# Nanobody design review: a Dokdonella DUF6970 protein

The target is the DUF6970 domain-containing protein from Dokdonella sp.

Target sequence: MKPAMTLATLFAAILAGPSACATNRPMQAEWVAQMIARFEAEPVANPPRRILRYRYRDQFVYYVPPSCCDQPSTLYDAKGKVLCAPDGGLTGRGDGRCTDFREKRSNESLVWSDVRKR

Starting nanobody, with both chains numbered sequentially: QVQLVESGGGSVQAGGSLRLSCAASGQIDDDFVFGWFRQAPGKEREGVAALNESLGLTYYADSVKGRFTVSLDNAKNTVYLQMNSLKPEDTALYYCAAVRSLGGLSLYEGRFDYWGQGTQVTVSA

Predicted structure:
Amino acid sequence: MKPAMTLATLFAAILAGPSACATNRPMQAEWVAQMIARFEAEPVANPPRRILRYRYRDQFVYYVPPSCCDQPSTLYDAKGKVLCAPDGGLTGRGDGRCTDFREKRSNESLVWSDVRKR
Amino acid sequence: QVQLVESGGGSVQAGGSLRLSCAASGQIDDDFVFGWFRQAPGKEREGVAALNESLGLTYYADSVKGRFTVSLDNAKNTVYLQMNSLKPEDTALYYCAAVRSLGGLSLYEGRFDYWGQGTQVTVSA
């Protein structure tokens, strides 16, 4: 009387769903975050460092003003590759590869500014 | 260790006003930078306004400058976004964000470590 039915239930381990653990943190920004972290780990510069974003040549670009004096500026594409030095350097005219940057840029946005006091 | 909770979203007709609140709790001090971000359906999230608490410095996206004001009530650890002259283009999910910074200011979402869940703002024509 009463056969014992042993039901071996295979629990398919549910999955490791991606725990989008509620940070809302964007993914594609890592190289900019790394650059900011590097600047913040250095003493505040004179002039203080900053990073601006513009629309230029049908893409978003990131502009870093010269660190000092005769140093060139740097313009990065969205993936962090150097496009050009639009200004700065010995002549103040950069590397000559983005001479229309000031005229053709738009949609300026402050990515980061170092506001520490010396 | 920092929690952010937005409130004050809702529906309003074009030309109207709303004030969003972002209550911050946990390990908060004067070294925090706060930001407001928004994301409209089908668009990338964009920075709207930022505040450096210790210096009282603010920065605004061009699309909202003159219409939006960010401010802080230090006693309540609450950041506000006053939105005036609202347009249908302002319709979005609005997020509060924060980061401990040695004196930075930013509208770059990748900079911010702490985020709220968002509050919806809908502006009808």
């Amino acid at each position: 009387m009463k056969p014992a039915m042993t039901l071996a239930t295979l629990f398919a381990a549910i999955l490791a769903g991606p725990s989008a653990c509620a940070t809302n943190r964007p993914m594609q920004a890592e190289w900019v975050a790394q650059m900011i972290a590097r600047f913040e780990a250095e003493p505040v510069a004179n002039p203080p460092r900053r990073i601006l974003r513009y629309r230029y040549r049908d893409q978003f670009v990131y502009y870093v003003p010269p660190s000092c004096c005769d140093q060139p500026s740097t313009l990065y594409d969205a993936k962090g590759k150097v496009l050009c030095a639009p200004d700065g350097g010995l002549t103040g005219r950069g590397d000559g590869r983005c001479t229309d940057f000031r005229e053709k840029r738009s949609n300026e946005s402050l990515v980061w500014s170092d506001v520490r006091k010396r | 260790q920092v929690q952010l909770v937005e409130s004050g979203g809702g529906s309003v007709q074009a030309g109207g006003s709303l004030r969003l609140s972002c209550a911050a709790s946990g390990q908060i001090d004067d070294d925090f930078v706060f930001g407001w971000f928004r994301q409209a359906p089908g668009k990338e999230r964009e920075g709207v306004a930022a505040l450096n608490e210790s210096l009282g410095l603010t920065y605004y996206a061009d699309s909202v400058k003159g219409r939006f004001t960010v401010s802080l009530d230090n006693a309540k650890n609450t950041v506000y976004l006053q939105m005036n002259s609202l347009k249908p283009e302002d319709t979005a999910l609005y997020y509060c964000a924060a980061v401990r910074s040695l004196g930075g200011l930013s509208l770059y979402e990748g900079r911010f470590d702490y985020w709220g869940q968002g509050t919806q703002v809908t502006v009808s024509a």

All structures and binding outcomes here come from computation, not from experimental measurement.

## Round 1: Tyr59Trp

Predicted binding is reduced when CDR2 takes Tyr59Trp. The binder's tyrosine rests against Leu110 on a target strand, whereas the tryptophan variant cannot be placed reliably on the target. The larger double ring may fit poorly there, and the starting design remains the current lead.

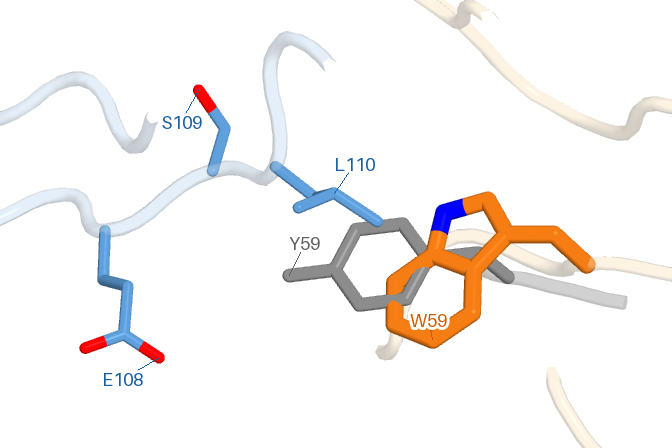
Tyr59Trp beside target Glu108, Ser109 and Leu110, with the old side chain in gray, the new one in orange and target residues in blue. Each close-up shows one of several predicted models, with close polar atoms joined by dashes; the description keeps to bonds found in a majority of the models.

## Round 2: Leu105Ile

Leu105Ile, in CDR3, comes out ahead in the prediction and becomes the current lead. Both residues form a backbone-to-backbone hydrogen bond with target Ser113. The new contacts appear at binder Tyr108, which now lies against target Arg53 and hydrogen-bonds to target Tyr62. Isoleucine branches closer to the backbone and favors extended conformations, so it may adjust how the loop sits.

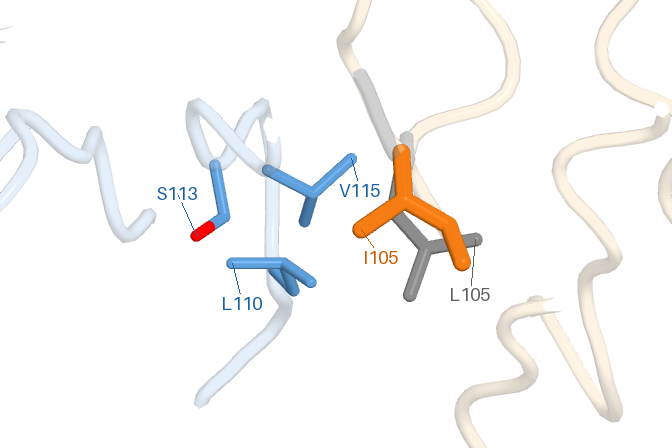
Leu105Ile with target Leu110, Ser113 and Val115.

## Round 3: Arg111Lys

With Arg111Lys in CDR3, predicted affinity falls sharply. The binder's arginine lies against Ile36 and forms a salt bridge with Glu40, both in a helical part of the target. Lysine keeps the charge yet yields no dependable complex, suggesting that a positive charge cannot substitute for arginine's broad, flat end. Arg111 stays.

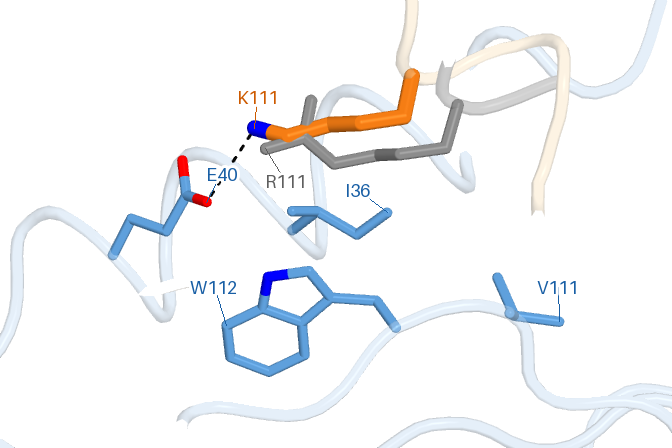
Arg111Lys near target Ile36, Glu40, Val111 and Trp112.

## Round 4: Ile105Val

Ile105Val makes the modelled interaction much weaker and is dropped. The binder's isoleucine pairs its backbone with target Ser113, while the valine variant has no well-defined placement. Valine could make the same backbone bond, but it is one carbon smaller than either isoleucine or leucine, so side-chain size probably matters here.

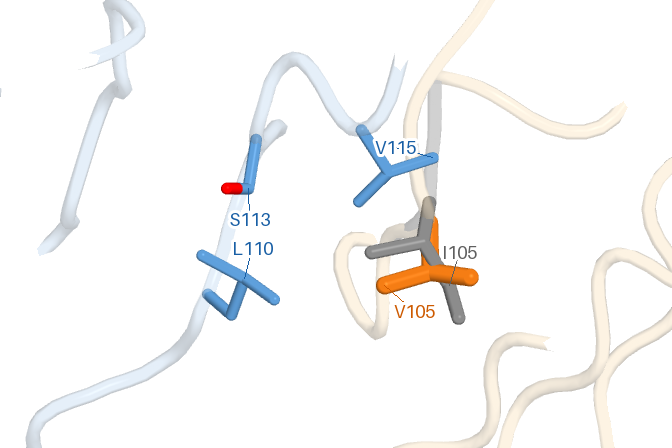
Ile105Val laid onto the earlier design's pose, with target Leu110, Ser113 and Val115.

## Round 5: Leu55Phe

Predicted binding is essentially unchanged by Leu55Phe in CDR2. Leucine contacts target Val115, and the phenyl ring reaches target Arg116 as well. Meanwhile, binder Tyr108 loses its packing with target Arg53 and its hydrogen bonds to target Tyr62 and the Leu110 backbone. Gains and losses may cancel, and the current lead keeps leucine.

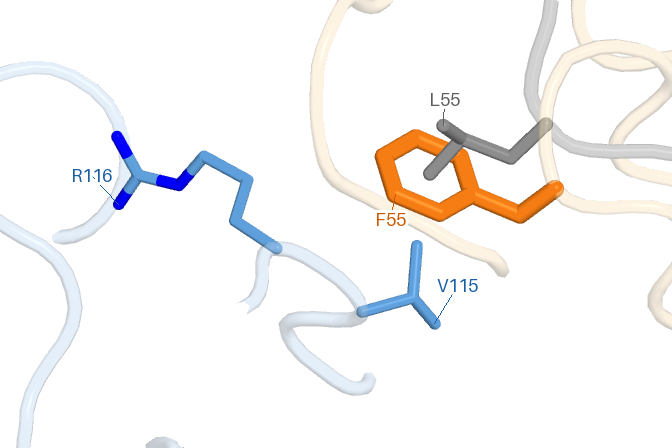
Leu55Phe next to target Val115 and Arg116.

## Round 6: Leu57Ile + Arg111Tyr

Predicted affinity rises substantially with Leu57Ile + Arg111Tyr, and both replacements enter the current lead. In CDR2, Ile57 touches target Val115 as leucine did. In CDR3, Tyr111 keeps the contact with target Ile36, trades the salt bridge to target Glu40 for a hydrogen bond, and adds packing against target Trp112.

Binder framework residue Glu44 also gains a salt bridge with target Arg53, while binder Tyr108 gives up the same contacts as in round 5. An aromatic ring tipped with a hydroxyl plausibly suits the partly hydrophobic, partly acidic patch facing Tyr111, but neither replacement is tested alone, so the gain belongs to the pair.

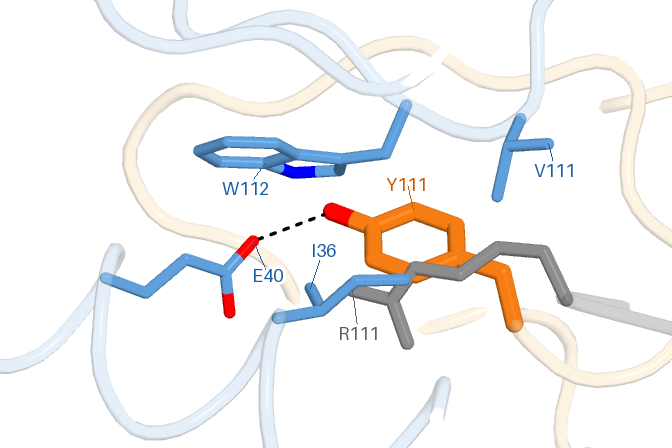
Arg111Tyr among target Ile36, Glu40, Val111 and Trp112.

## Round 7: Leu102Lys

The modelled interaction gets stronger with Leu102Lys in CDR3, which is carried forward. Leucine only grazes target Arg116, and lysine has no consistent partner on the target, so the contacts do not explain the gain. A charged side chain may simply suit a position with so little to pack against.

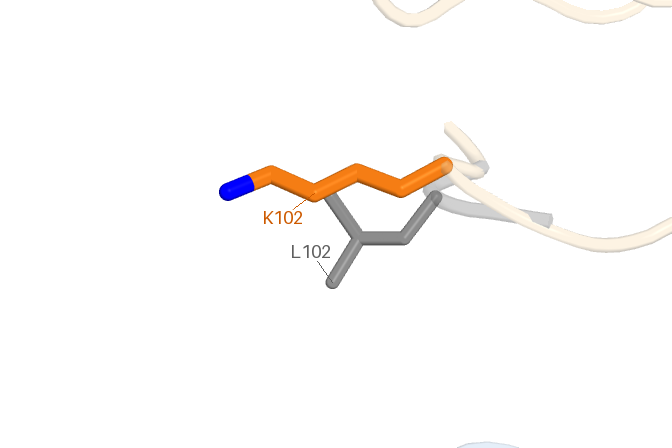
Leu102Lys, with no target residue close enough to be drawn.

## Round 8: Gly104Pro

Gly104Pro, in CDR3, comes out far behind in the prediction. The glycine lightly brushes target Glu40, Trp112, Ser113 and Val115, and sits between two binder residues that bond to the target backbone. With proline, no convincing bound arrangement emerges. Its ring adds bulk, restricts backbone angles and removes an amide hydrogen, any of which could upset that pairing. Glycine is retained.

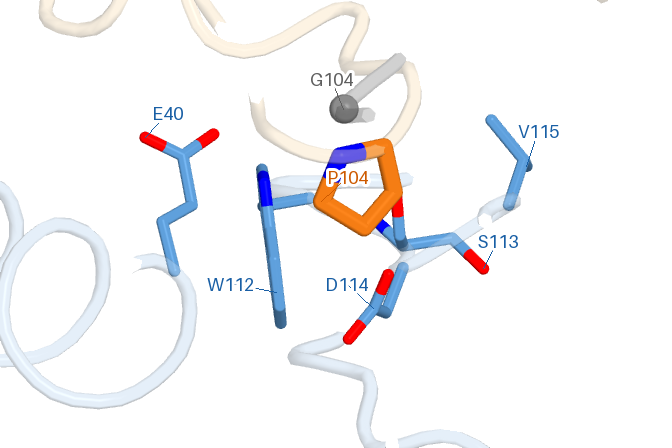
Gly104Pro superimposed on the earlier design's pose, near target Glu40 and Trp112 through Val115.

## Round 9: Ser106Trp

Ser106Trp in CDR3 greatly reduces predicted binding and is not kept. The binder's serine hydrogen-bonds to the backbone of target Val111, whereas the tryptophan variant finds no reliable position on the target. Losing the hydroxyl and forcing a large ring against the strand are both plausible causes.

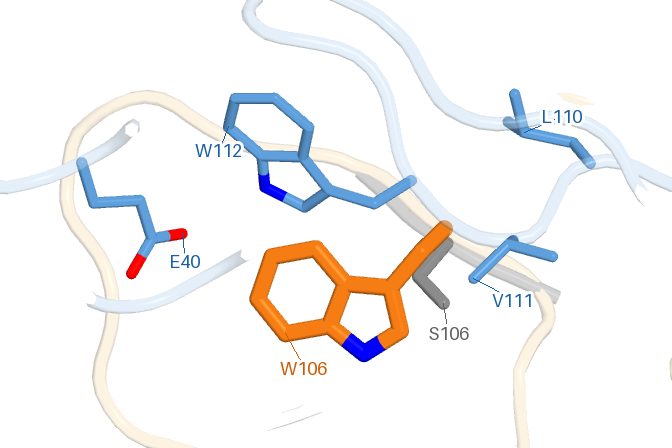
Ser106Trp laid onto the earlier design's pose, with target Glu40, Leu110, Val111 and Trp112.

## Round 10: Leu55Ser

Predicted binding is improved by Leu55Ser, which joins the current lead. Serine only skims target Val115, where leucine was packed against it, and binder Lys102 now settles against target Glu40. Since phenylalanine brought no benefit either, this position appears not to need hydrophobic bulk. The gain may come indirectly, through a small shift of the loops.

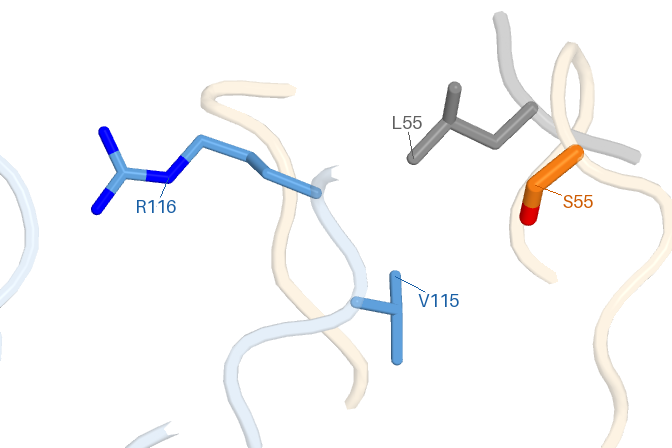
Leu55Ser beside target Val115 and Arg116.

## Round 11: Ile105Leu

Ile105Leu restores the starting residue and leaves predicted affinity about level. Both residues contact target Val115 and keep the backbone hydrogen bond to target Ser113. The advantage of isoleucine in round 2 therefore seems to depend on the surrounding sequence. The current lead keeps Ile105.

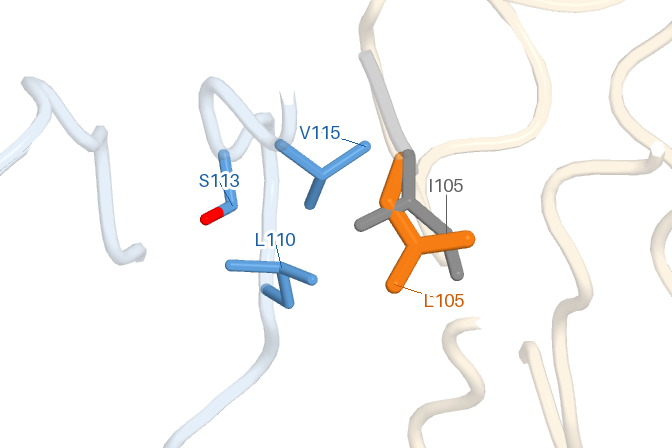
Ile105Leu with target Leu110, Ser113 and Val115.

## Round 12: Leu107Val

With Leu107Val in CDR3, the modelled interaction is about as strong as before. Valine preserves the backbone hydrogen bond to target Leu110 and adds packing against that residue, to no clear benefit. The main-chain bond may matter more than the choice between these aliphatic side chains. Leu107 stays.

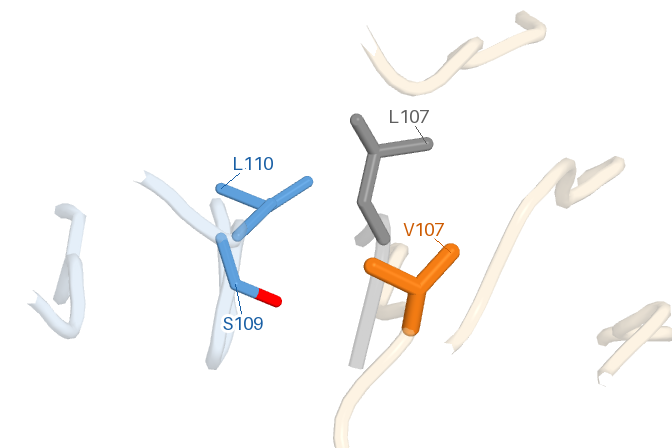
Leu107Val alongside target Ser109 and Leu110.

## Round 13: Ile105Trp + Ser106Val

Predicted affinity falls steeply with Ile105Trp + Ser106Val, and neither is adopted. In the current lead, Ile105 bonds to the backbone of target Ser113 and touches target Val115, while Ser106 bonds to the backbone of target Val111. The variant gives no trustworthy complex. Added bulk at binder position 105, the missing hydroxyl at 106, or both could be responsible.

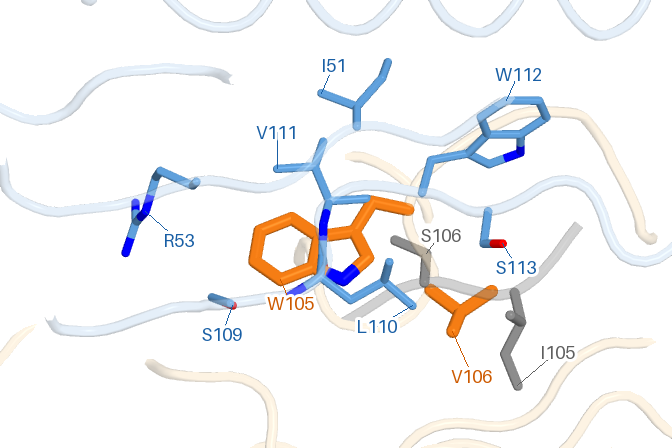
Ile105Trp + Ser106Val overlaid on the earlier design's pose, with target Ile51, Arg53 and Ser109 through Ser113.

## Round 14: Gly103Ser

Gly103Ser, in CDR3, comes out behind in the prediction. Glycine makes backbone hydrogen bonds with target Val115 and Arg116. Serine keeps the first, merely packs against Arg116, and gains a hydrogen bond to target Glu40, while binder Lys102 loses its contact with that glutamate. The new bond apparently does not repay these losses, and glycine remains.

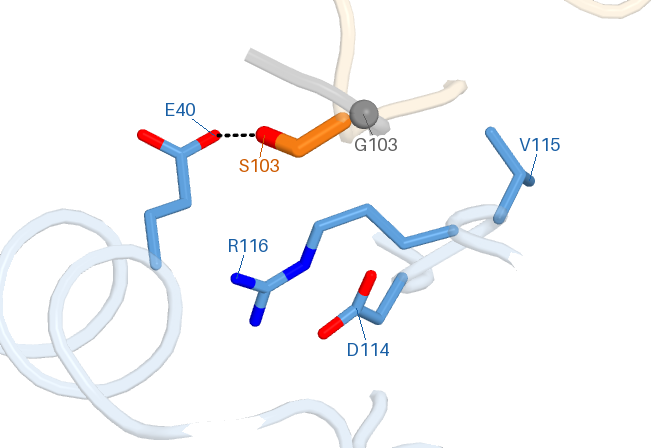
Gly103Ser near target Glu40, Asp114, Val115 and Arg116.

## Round 15: Ile105Leu + Tyr108Met

Ile105Leu + Tyr108Met leaves predicted binding roughly unchanged, so the current lead stands. Binder Leu105 keeps isoleucine's contacts and adds target Leu110. Binder Tyr108 rests on target Val32 and Val111, whereas methionine leaves Val32 and lies along target Arg53, Ser109, Leu110 and Val111.

Elsewhere, binder Tyr59 gains a hydrogen bond to target Glu108, but binder Tyr111 loses its contacts with target Ile36 and Glu40. The pair seems to trade contact with the helical region for contact around the strands.

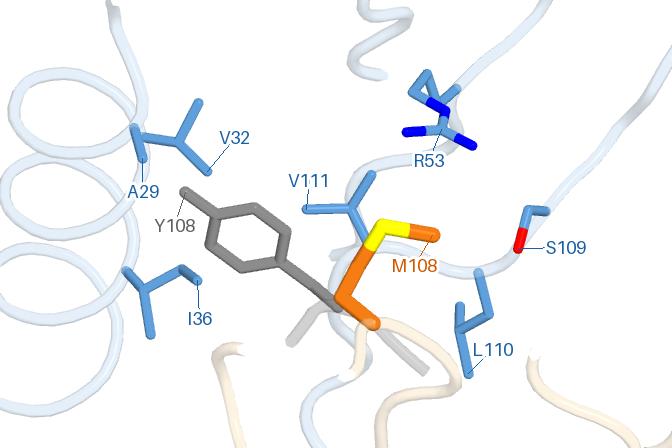
Tyr108Met with target Ala29, Val32, Ile36, Arg53 and Ser109 through Val111.

## Round 16: Tyr59Leu + Leu107Trp

The modelled interaction gets far weaker with Tyr59Leu + Leu107Trp, and both are discarded. Binder Leu59 still touches target Leu110, but binder Trp107 loses the backbone hydrogen bond to that residue and makes only glancing contact with it and target Ser109. Binder Asp62 is no longer close to the like-charged target Glu108, yet this does not rescue the pair. Broken backbone pairing is a plausible cause, although the two replacements cannot be separated.

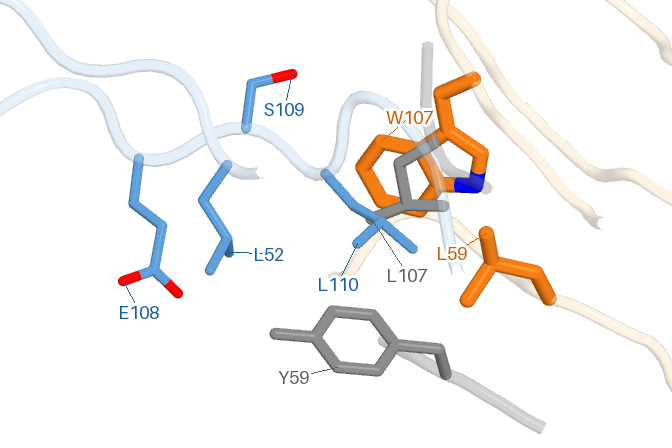
Tyr59Leu + Leu107Trp near target Leu52, Glu108, Ser109 and Leu110.

## Round 17: Ser106Trp

Ser106Trp, now made in a design carrying Ser55, comes out far behind in the prediction. As in round 9, replacing the serine that bonds to the backbone of target Val111 leaves no dependable bound structure. The repeat supports a need for a small or hydroxyl-bearing residue, and Ser106 stays.

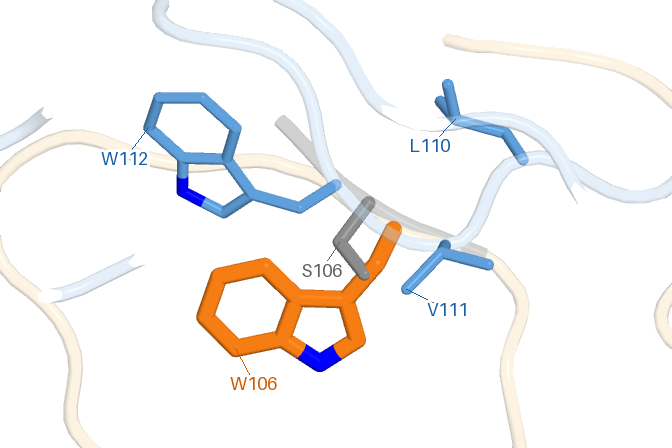
Ser106Trp beside target Leu110, Val111 and Trp112.

## Round 18: Glu109Pro

Predicted affinity holds about steady with Glu109Pro in CDR3. The binder's glutamate has no persistent target contact in the current lead, and proline only just reaches target Met27. This position lies outside the stretch that pairs with the target backbone, which may explain why it accepts proline. The replacement is not carried forward.

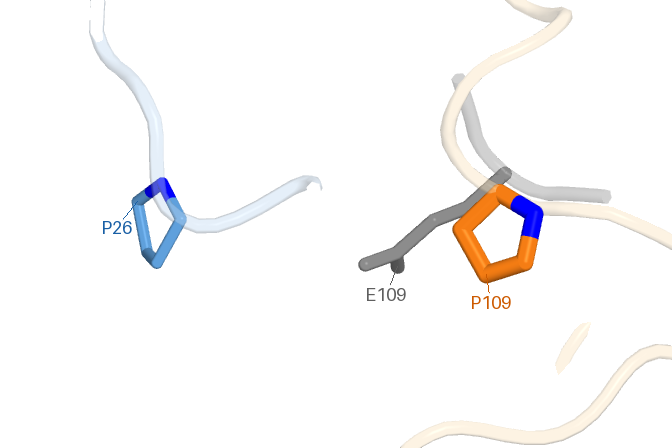
Glu109Pro near target Pro26.

## The best design and what the predictions favor

The best design is the one from round 10, carrying Leu55Ser + Leu57Ile + Leu102Lys + Leu105Ile + Arg111Tyr. Its predicted binding is greatly improved over the start, and its interface is modelled with confidence.

Final sequence: QVQLVESGGGSVQAGGSLRLSCAASGQIDDDFVFGWFRQAPGKEREGVAALNESSGITYYADSVKGRFTVSLDNAKNTVYLQMNSLKPEDTALYYCAAVRSKGGISLYEGYFDYWGQGTQVTVSA

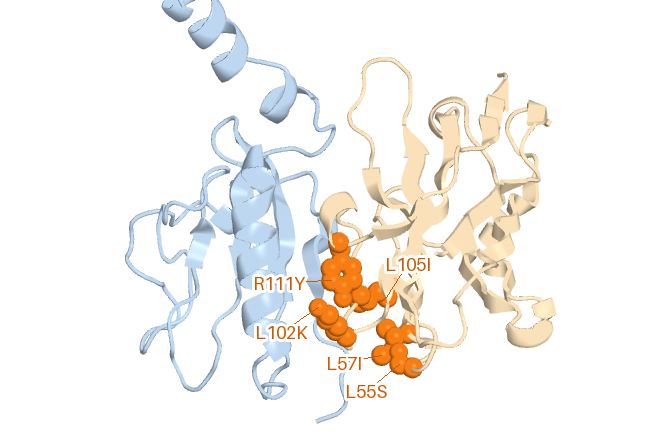
The final complex, with the target in pale blue, the binder in pale orange and side chains that differ from the start as orange spheres.

The predictions favor a CDR3 that runs along the target backbone from Leu110 to Arg116, hydrogen-bonded through binder Gly103, Ile105, Ser106 and Leu107. The preferred binder residues are glycine at 103 and 104, isoleucine or leucine at 105, serine at 106, and leucine or valine at 107.

Around that core, binder Tyr111 spans target Ile36, Glu40 and Trp112, and is favored together with binder Ile57, which joins binder Asn52 against target Val115. Binder Tyr59 covers target Leu110, binder Tyr108 meets target Val32 and Val111, and binder Glu44 pairs with target Arg53. At the peripheral binder positions 55 and 102, serine and lysine respectively are favored over leucine.

In the binder, the predictions argue against serine at 103, proline at 104, valine at 105, lysine at 111 and tryptophan at 59 or 106, as well as the tested pairs that place tryptophan at 105 or 107. They favor preserving the backbone pairing over adding bulk along it.